Scientist: A glutamate sits beside a patch of leucines and alanines on the helices of our target, restriction endonuclease subunit S from Kineococcus, or possibly one domain of it. The binder is a 68-residue miniprotein.

The target sequence is MPPPGAGEWQADAVTWLLDQAPPEFRSYAVVRHHPLLLAWLVAHHVRAQQEALRAARSTARRDLSQELPPEVAPRLFDVLDREELRLRRLARAVDLLEQAVRGRRFVPRM

The starting binder is MALLKKLKKKKSKKKILAFIKIMKYFKKLKLRYAKAGNPPMAEGFQYLIEVLERHFKEEEEKEAKDKD

In silico complex, binder last:
């Protein structure tokens, strides 16, 4: 998990977030100084990828799979499934980083 | 040409045609979202296209090694 420790963890968090983002985010000087804004932008970027993947899976199953050779269609869906898992893990990591940047910790009621 | 080599060549062509069909379809969807004023979805499909291109490249490399 990317936030390492005290002192410089916010700079490490920004670096990690930029590594997950499209390259053009590095051009936005303001995001380097606003980790919460950057985390929010990256979370929305990942969410859009998840939505596109869901749409691609649904439409491919409906419209494309019957036109593919039987040895190709399962491999397509395997790729989509692996990428969906990767994006889910990424979205969770960004969410946890966003919470850490806010300083909000889950405190059990008991 | 040996029968095994001919069968491998035919299988490779069918796989390439299937890949082209998949990419053409997803590129069409990308353009449709862009024209509908939904850049995040269009960029999401571009990302997916790049994932699939990488996967096919990796499969070609793996297949070449497994021949040995």
């Amino acid at each position: 998990m990317p936030p390492p420790g005290a002192g410089e963890w916010q700079a490490d968090a920004v670096t990690w977030l930029l590594d997950q983002a499209p390259p053009e985010f590095r051009s936005y000087a303001v995001v380097r100084h606003h980790p919460l804004l950057l985390a929010w932008l990256v979370a929305h970027h990942v969410r859009a990828q998840q939505e596109a993947l869901r749409a691609a899976r649904s439409t491919a199953r409906r419209d494309l799979s019957q036109e593919l050779p039987p040895e190709v269609a399962p491999r397509l869906f395997d790729v989509l499934d692996r990428e969906e898992l990767r994006l889910r893990r990424l979205a969770r990591a960004v969410d946890l980083l966003e919470q850490a940047v806010r300083g909000r910790r889950f405190v059990p009621r008991m | 040409m040996a029968l095994l080599k001919k069968l491998k060549k035919k299988k490779s062509k069918k796989k390439i045609l299937a890949f082209i069909k998949i990419m053409k379809y997803f590129k069409k969807l990308k353009l449709r979202y862009a024209k509908a004023g939904n850049p995040p979805m269009a960029e999401g499909f571009q990302y997916l296209i790049e994932v699939l291109e990488r996967h096919f490249k990796e499969e070609e490399e793996k297949e070449a090694k497994d021949k040995d």

How do they meet?

Colleague: The binder lays two helices across that patch, and its Tyr47 hydrogen-bonds to the glutamate, target Glu83. Every structure and binding effect here is computed, not measured. Each step is compared with the parent sequence, the best design up to that point.

Scientist: Binder Lys21, in the first helix, rests against target Leu64. Is binding worse or better with K21R?

Colleague: Neither, by prediction. Arg21 trades that contact for packing and a salt bridge with target Glu67, and the exchange seems to even out. The parent sequence stays.

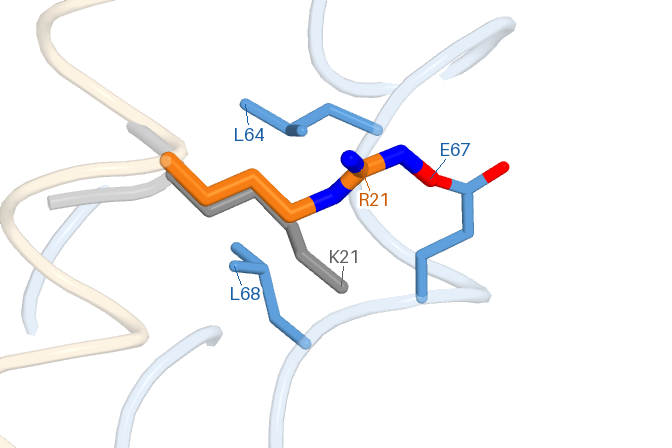
K21R near target Leu64, Glu67 and Leu68, with the old side chain in gray, the new one in orange and target residues in blue. Dashes in these pictures mark polar contacts in a single prediction; only those that persist from model to model count as bonds in the text.

Scientist: In the binder's second helix, Val51 touches target Glu83 and Glu59 forms a salt bridge with target Arg75. What happens with V51P and E59D together?

Colleague: Predicted binding deteriorates sharply, and no reliable arrangement of the complex emerges. Proline lacks the backbone NH that a helix needs, and aspartate has less reach than glutamate. Either could be responsible, and both are dropped.

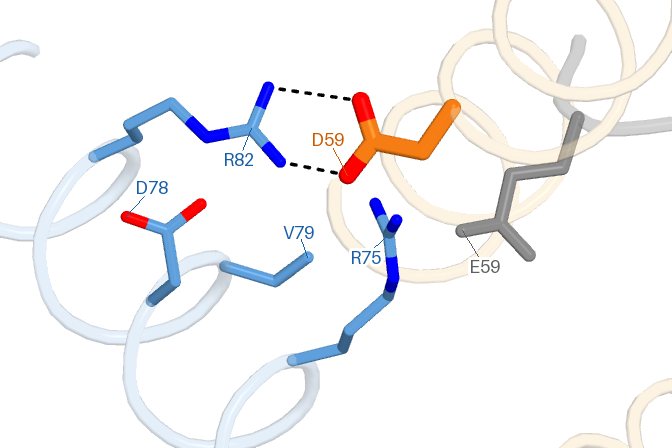
E59D with target Arg75, Asp78, Val79 and Arg82.

Scientist: Binder Tyr47 lies against target Gln49, Glu83 and Leu87, hydrogen-bonding to Glu83 and Arg86. Is Y47L worth pursuing?

Colleague: No, it is predicted to bind worse. Leu47 keeps only the contact with target Gln49. This partly polar spot probably needs the ring for reach and the hydroxyl for hydrogen bonds, so tyrosine stays.

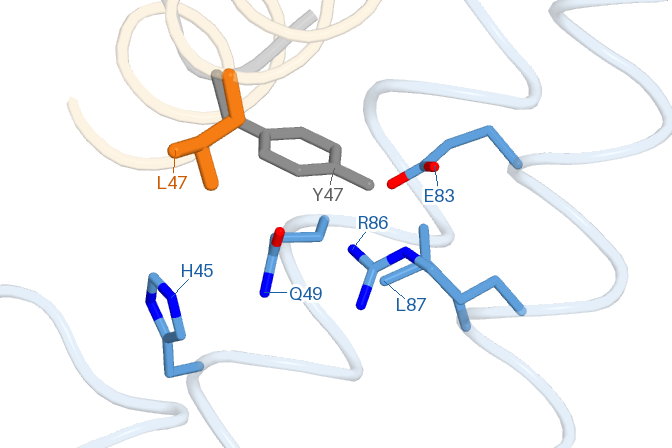
Y47L with target His45, Gln49, Glu83, Arg86 and Leu87.

Scientist: Further along that helix, binder His55 touches target Val79, while binder Glu58 has no lasting contact. How do H55E and E58A alter the interaction?

Colleague: The modelled interaction is enhanced, and both replacements enter the parent sequence. Glu55 still touches target Val79 and adds a salt bridge to target Arg82. Ala58 stays clear of the target, though alanine does suit a helix. The new charge pair is a plausible reason, but neither replacement is tested alone.

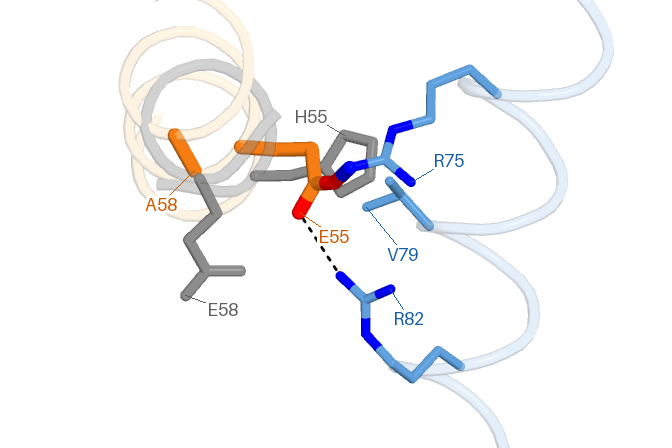
H55E and E58A with target Arg75, Val79 and Arg82.

Scientist: In this parent sequence, binder Lys21 forms a salt bridge with target Glu67. How does K21E fare?

Colleague: Far worse in the prediction, so lysine stays. Glu21 makes no stable contact, probably because it brings a negative charge toward target Glu67. That fits the tolerance of arginine, which keeps the positive charge.

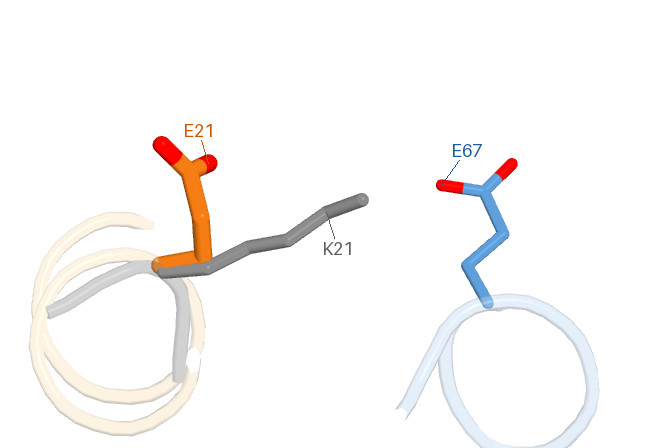
K21E with target Glu67.

Scientist: Binder Tyr33, in the first helix, only grazes target Ala55. Does Y33R help or hurt?

Colleague: It hurts predicted binding badly and is discarded. Arg33 grazes the same alanine, but its neighbors shift. Binder Phe45 loses target Ala52 and Ala55, binder Leu48 moves from target Leu80 to Ala52 and Leu53, and binder Lys21 gains a hydrogen bond to the target's Glu67 backbone. The tyrosine may help hold the binder's helices in position.

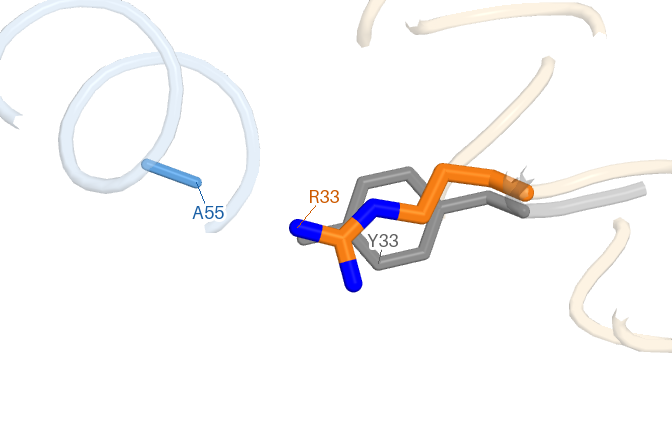
Y33R with target Ala55.

Scientist: Binder Ile22 sits against target Leu68 and Leu76, and binder Phe45 covers target Ala52, Ala55 and Ala56. Is binding worse or better with I22L and F45L?

Colleague: Much worse, as computed, with no dependable docked structure. Both positions remain hydrophobic, so shape probably matters: leucine branches differently from isoleucine and lacks phenylalanine's broad face. Their effects cannot be separated, and neither is kept.

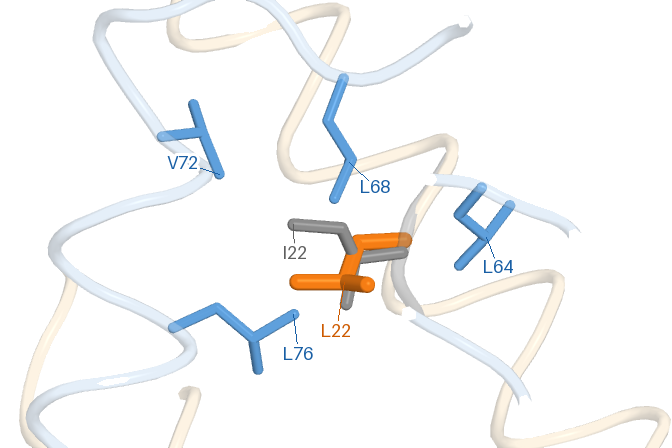
I22L with target Leu64, Leu68, Val72 and Leu76.

Scientist: Binder Leu48, in the second helix, contacts target Leu80. What happens with L48V?

Colleague: Predicted binding improves, and the replacement is carried forward. Val48 touches target Ala52, Leu53 and Ala56 instead. Binder Tyr47 gains target Leu53, and binder Arg54 forms a salt bridge with target Glu83. Against that, Tyr47 loses its hydrogen bond to target Arg86, and binder Phe45 loses target Ala52. The shorter side chain may let the helix settle more snugly.

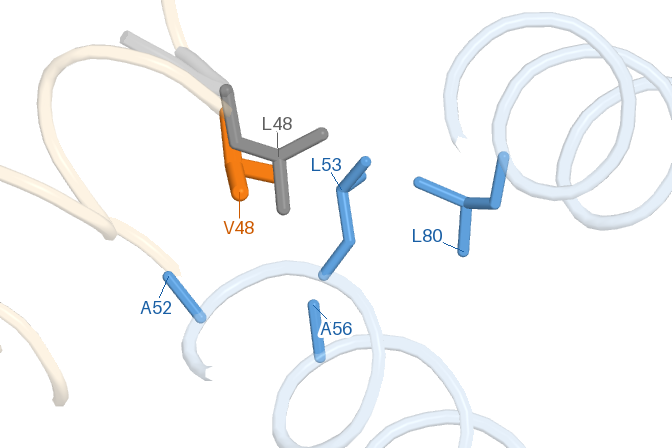
L48V with target Ala52, Leu53, Ala56 and Leu80.

Scientist: One helical turn earlier, binder Gly44 just brushes target Ala52. Is G44A worth pursuing?

Colleague: No, it is expected to bind far worse. Ala44 does press on target Ala52, but binder Met41 loses that residue and binder Val48 loses target Leu53. Even a methyl group seems enough to wedge the surfaces apart, so glycine stays.

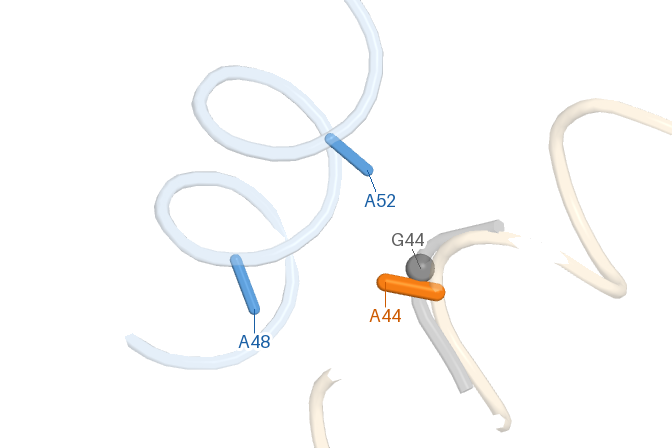
G44A with target Ala48 and Ala52.

Scientist: Take the same glycine, with its faint contact to target Ala52. How does G44P alter the interaction?

Colleague: The predicted interaction is greatly diminished, and the replacement is dropped. Pro44 touches target Ala48 instead. Proline can distort a helix, but the explanation that also fits alanine is a lack of room for a side chain.

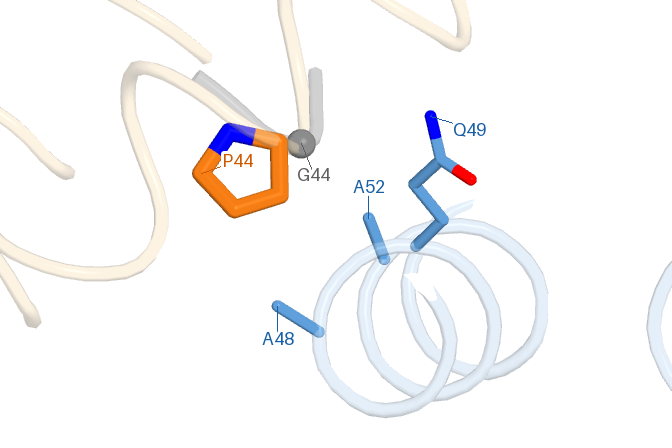
G44P with target Ala48, Gln49 and Ala52.

Scientist: Binder Phe26, in the first helix, lies on target Ala56. How does F26L fare against the parent sequence?

Colleague: Far worse in the calculation, which cannot place the binder with any certainty. The target's small alanine leaves space that a ring probably fills better than leucine can. Phenylalanine stays.

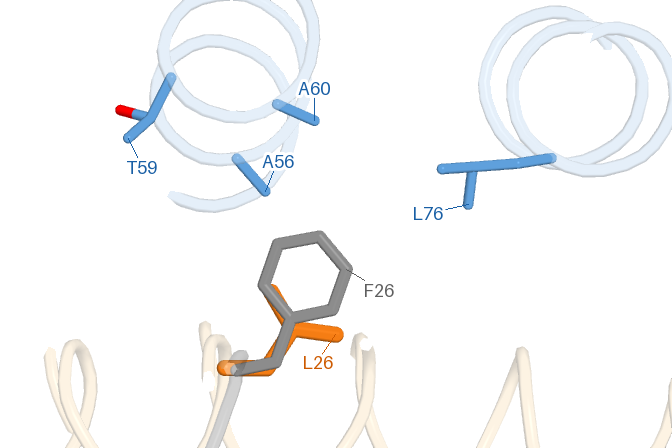
F26L with target Ala56, Thr59, Ala60 and Leu76.

Scientist: Binder Leu52, in the second helix, touches target Leu76 and Val79. Does L52V help or hurt?

Colleague: It helps predicted binding and joins the parent sequence. Val52 keeps only target Leu76, and the salt bridge from binder Glu59 to target Arg75 goes. However, binder Phe26 gains target Ala60, binder Phe45 regains target Ala52, and binder Phe56 reaches target Arg75. Less bulk here may allow the surrounding rings to come closer.

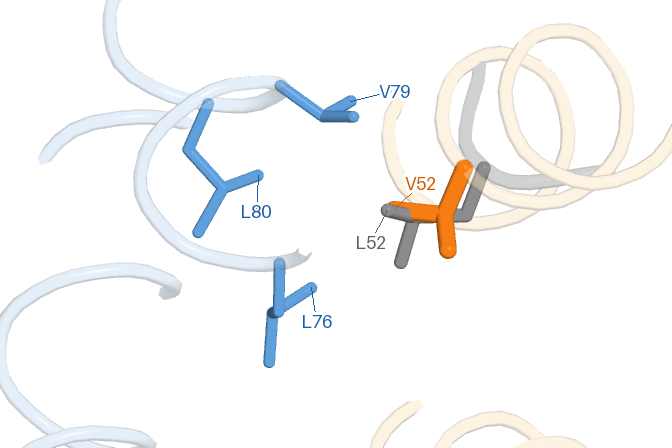
L52V with target Leu76, Val79 and Leu80.

Scientist: Binder Ile16, in the first helix, makes no consistent contact with the target. Is binding worse or better with I16K?

Colleague: Neither; the prediction is about the same, so the replacement is not adopted. Lys16 also stays out of contact, which probably explains why the new charge matters so little.

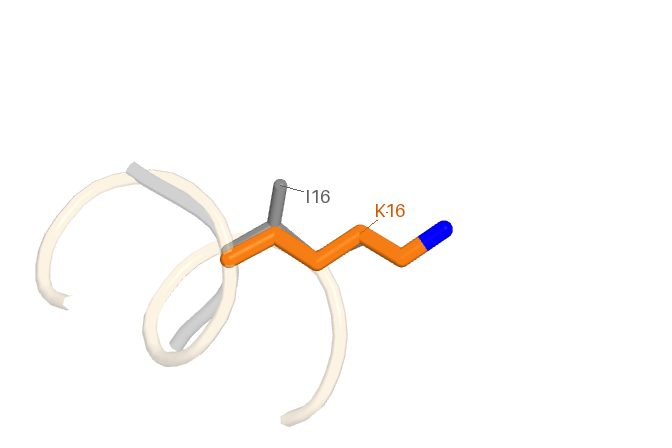
I16K, with no target residue close enough to be drawn.

Scientist: Binder Leu29, in the first helix, skims target Thr59, and binder Glu53, in the second, has no regular partner on the target. What happens with L29K and E53K?

Colleague: Predicted binding stays about level. Lys29 packs against target Thr59, binder Tyr25 gains a hydrogen bond to that threonine, and Lys53 remains out of contact. The added contacts bring no clear benefit, so the parent sequence stands.

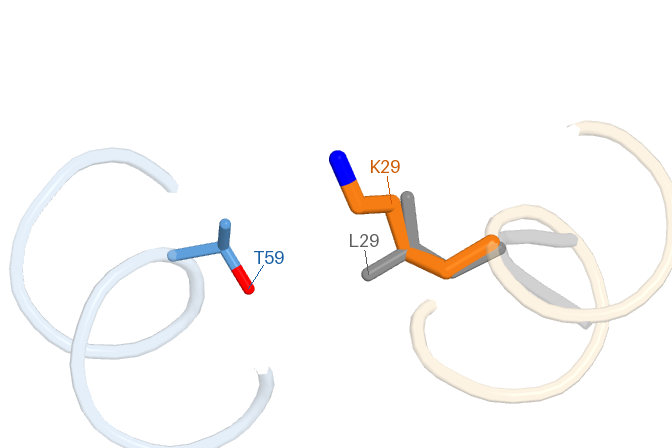
L29K with target Thr59.

Scientist: Binder Glu43 and Glu61, both in the second helix, have no sustained contact with the target. Are E43R and E61A worth pursuing?

Colleague: Not for binding, which is predicted to be essentially unchanged. Neither Arg43 nor Ala61 engages the target, so these charges probably lie too far out to matter. The pair is left behind.

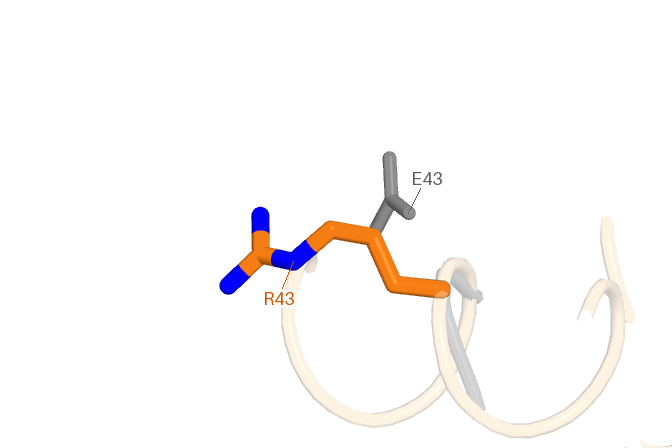
E43R, with no target residue close enough to be drawn.

Scientist: Binder Lys28, in the first helix, has no steady hold on the target. How does K28R alter the interaction?

Colleague: Its predicted strength is about the same, and lysine stays. Arg28 keeps the charge and likewise finds no partner. Binder Phe56 picks up target Val79, with no evident gain.

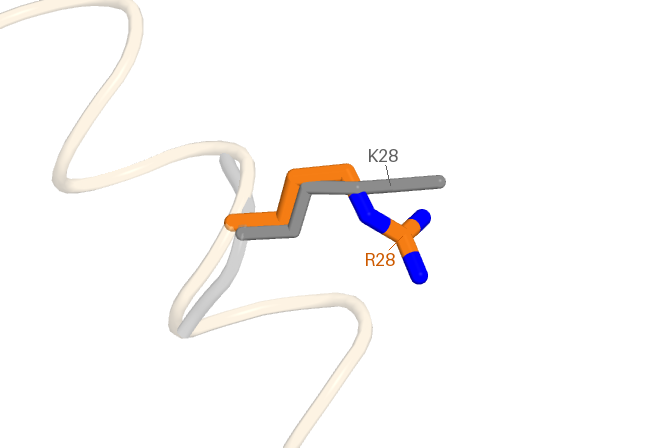
K28R, with no target residue close enough to be drawn.

Scientist: Which design comes out best overall?

Colleague: The one carrying L48V, L52V, H55E and E58A. It is predicted to bind far better than the starting binder, and its interface is modelled with confidence.

Its sequence is MALLKKLKKKKSKKKILAFIKIMKYFKKLKLRYAKAGNPPMAEGFQYVIEVVEREFKAEEEKEAKDKD

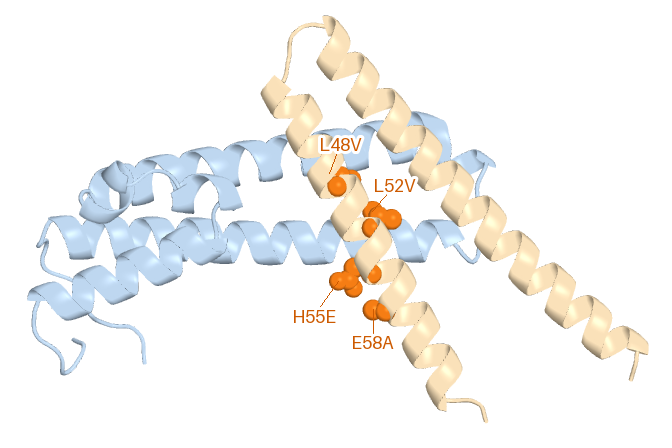
The whole final complex, with the target in pale blue, the binder in pale orange and the side chains that differ from the start as orange spheres.

Scientist: So what does this target want from a binder?

Colleague: The predictions favor a close hydrophobic fit, with binder Phe26 and Phe45 over the target's alanines and binder Ile22 against target Leu64, Leu68 and Leu76. The evidence is direct for Phe26, whereas Ile22 and Phe45 change only as a pair. Along the binder's second helix, they favor glycine at 44 and valine over leucine at 48 and 52.

Around that core, they favor complementary polar groups: binder Tyr47 and Arg54 at target Glu83, lysine or arginine at binder position 21 near target Glu67, and probably binder Glu55 opposite target Arg82. Binder Tyr25 hydrogen-bonds to target Asp63 and the Thr59 backbone, though no step tests it.

In the binder, the predictions argue against a negative charge at 21, leucine at 26 or 47, arginine in place of Tyr33, alanine or proline at 44, and V51P combined with E59D. The replacements tried at binder positions 16, 28, 29, 43, 53 and 61 leave predicted binding much as it is.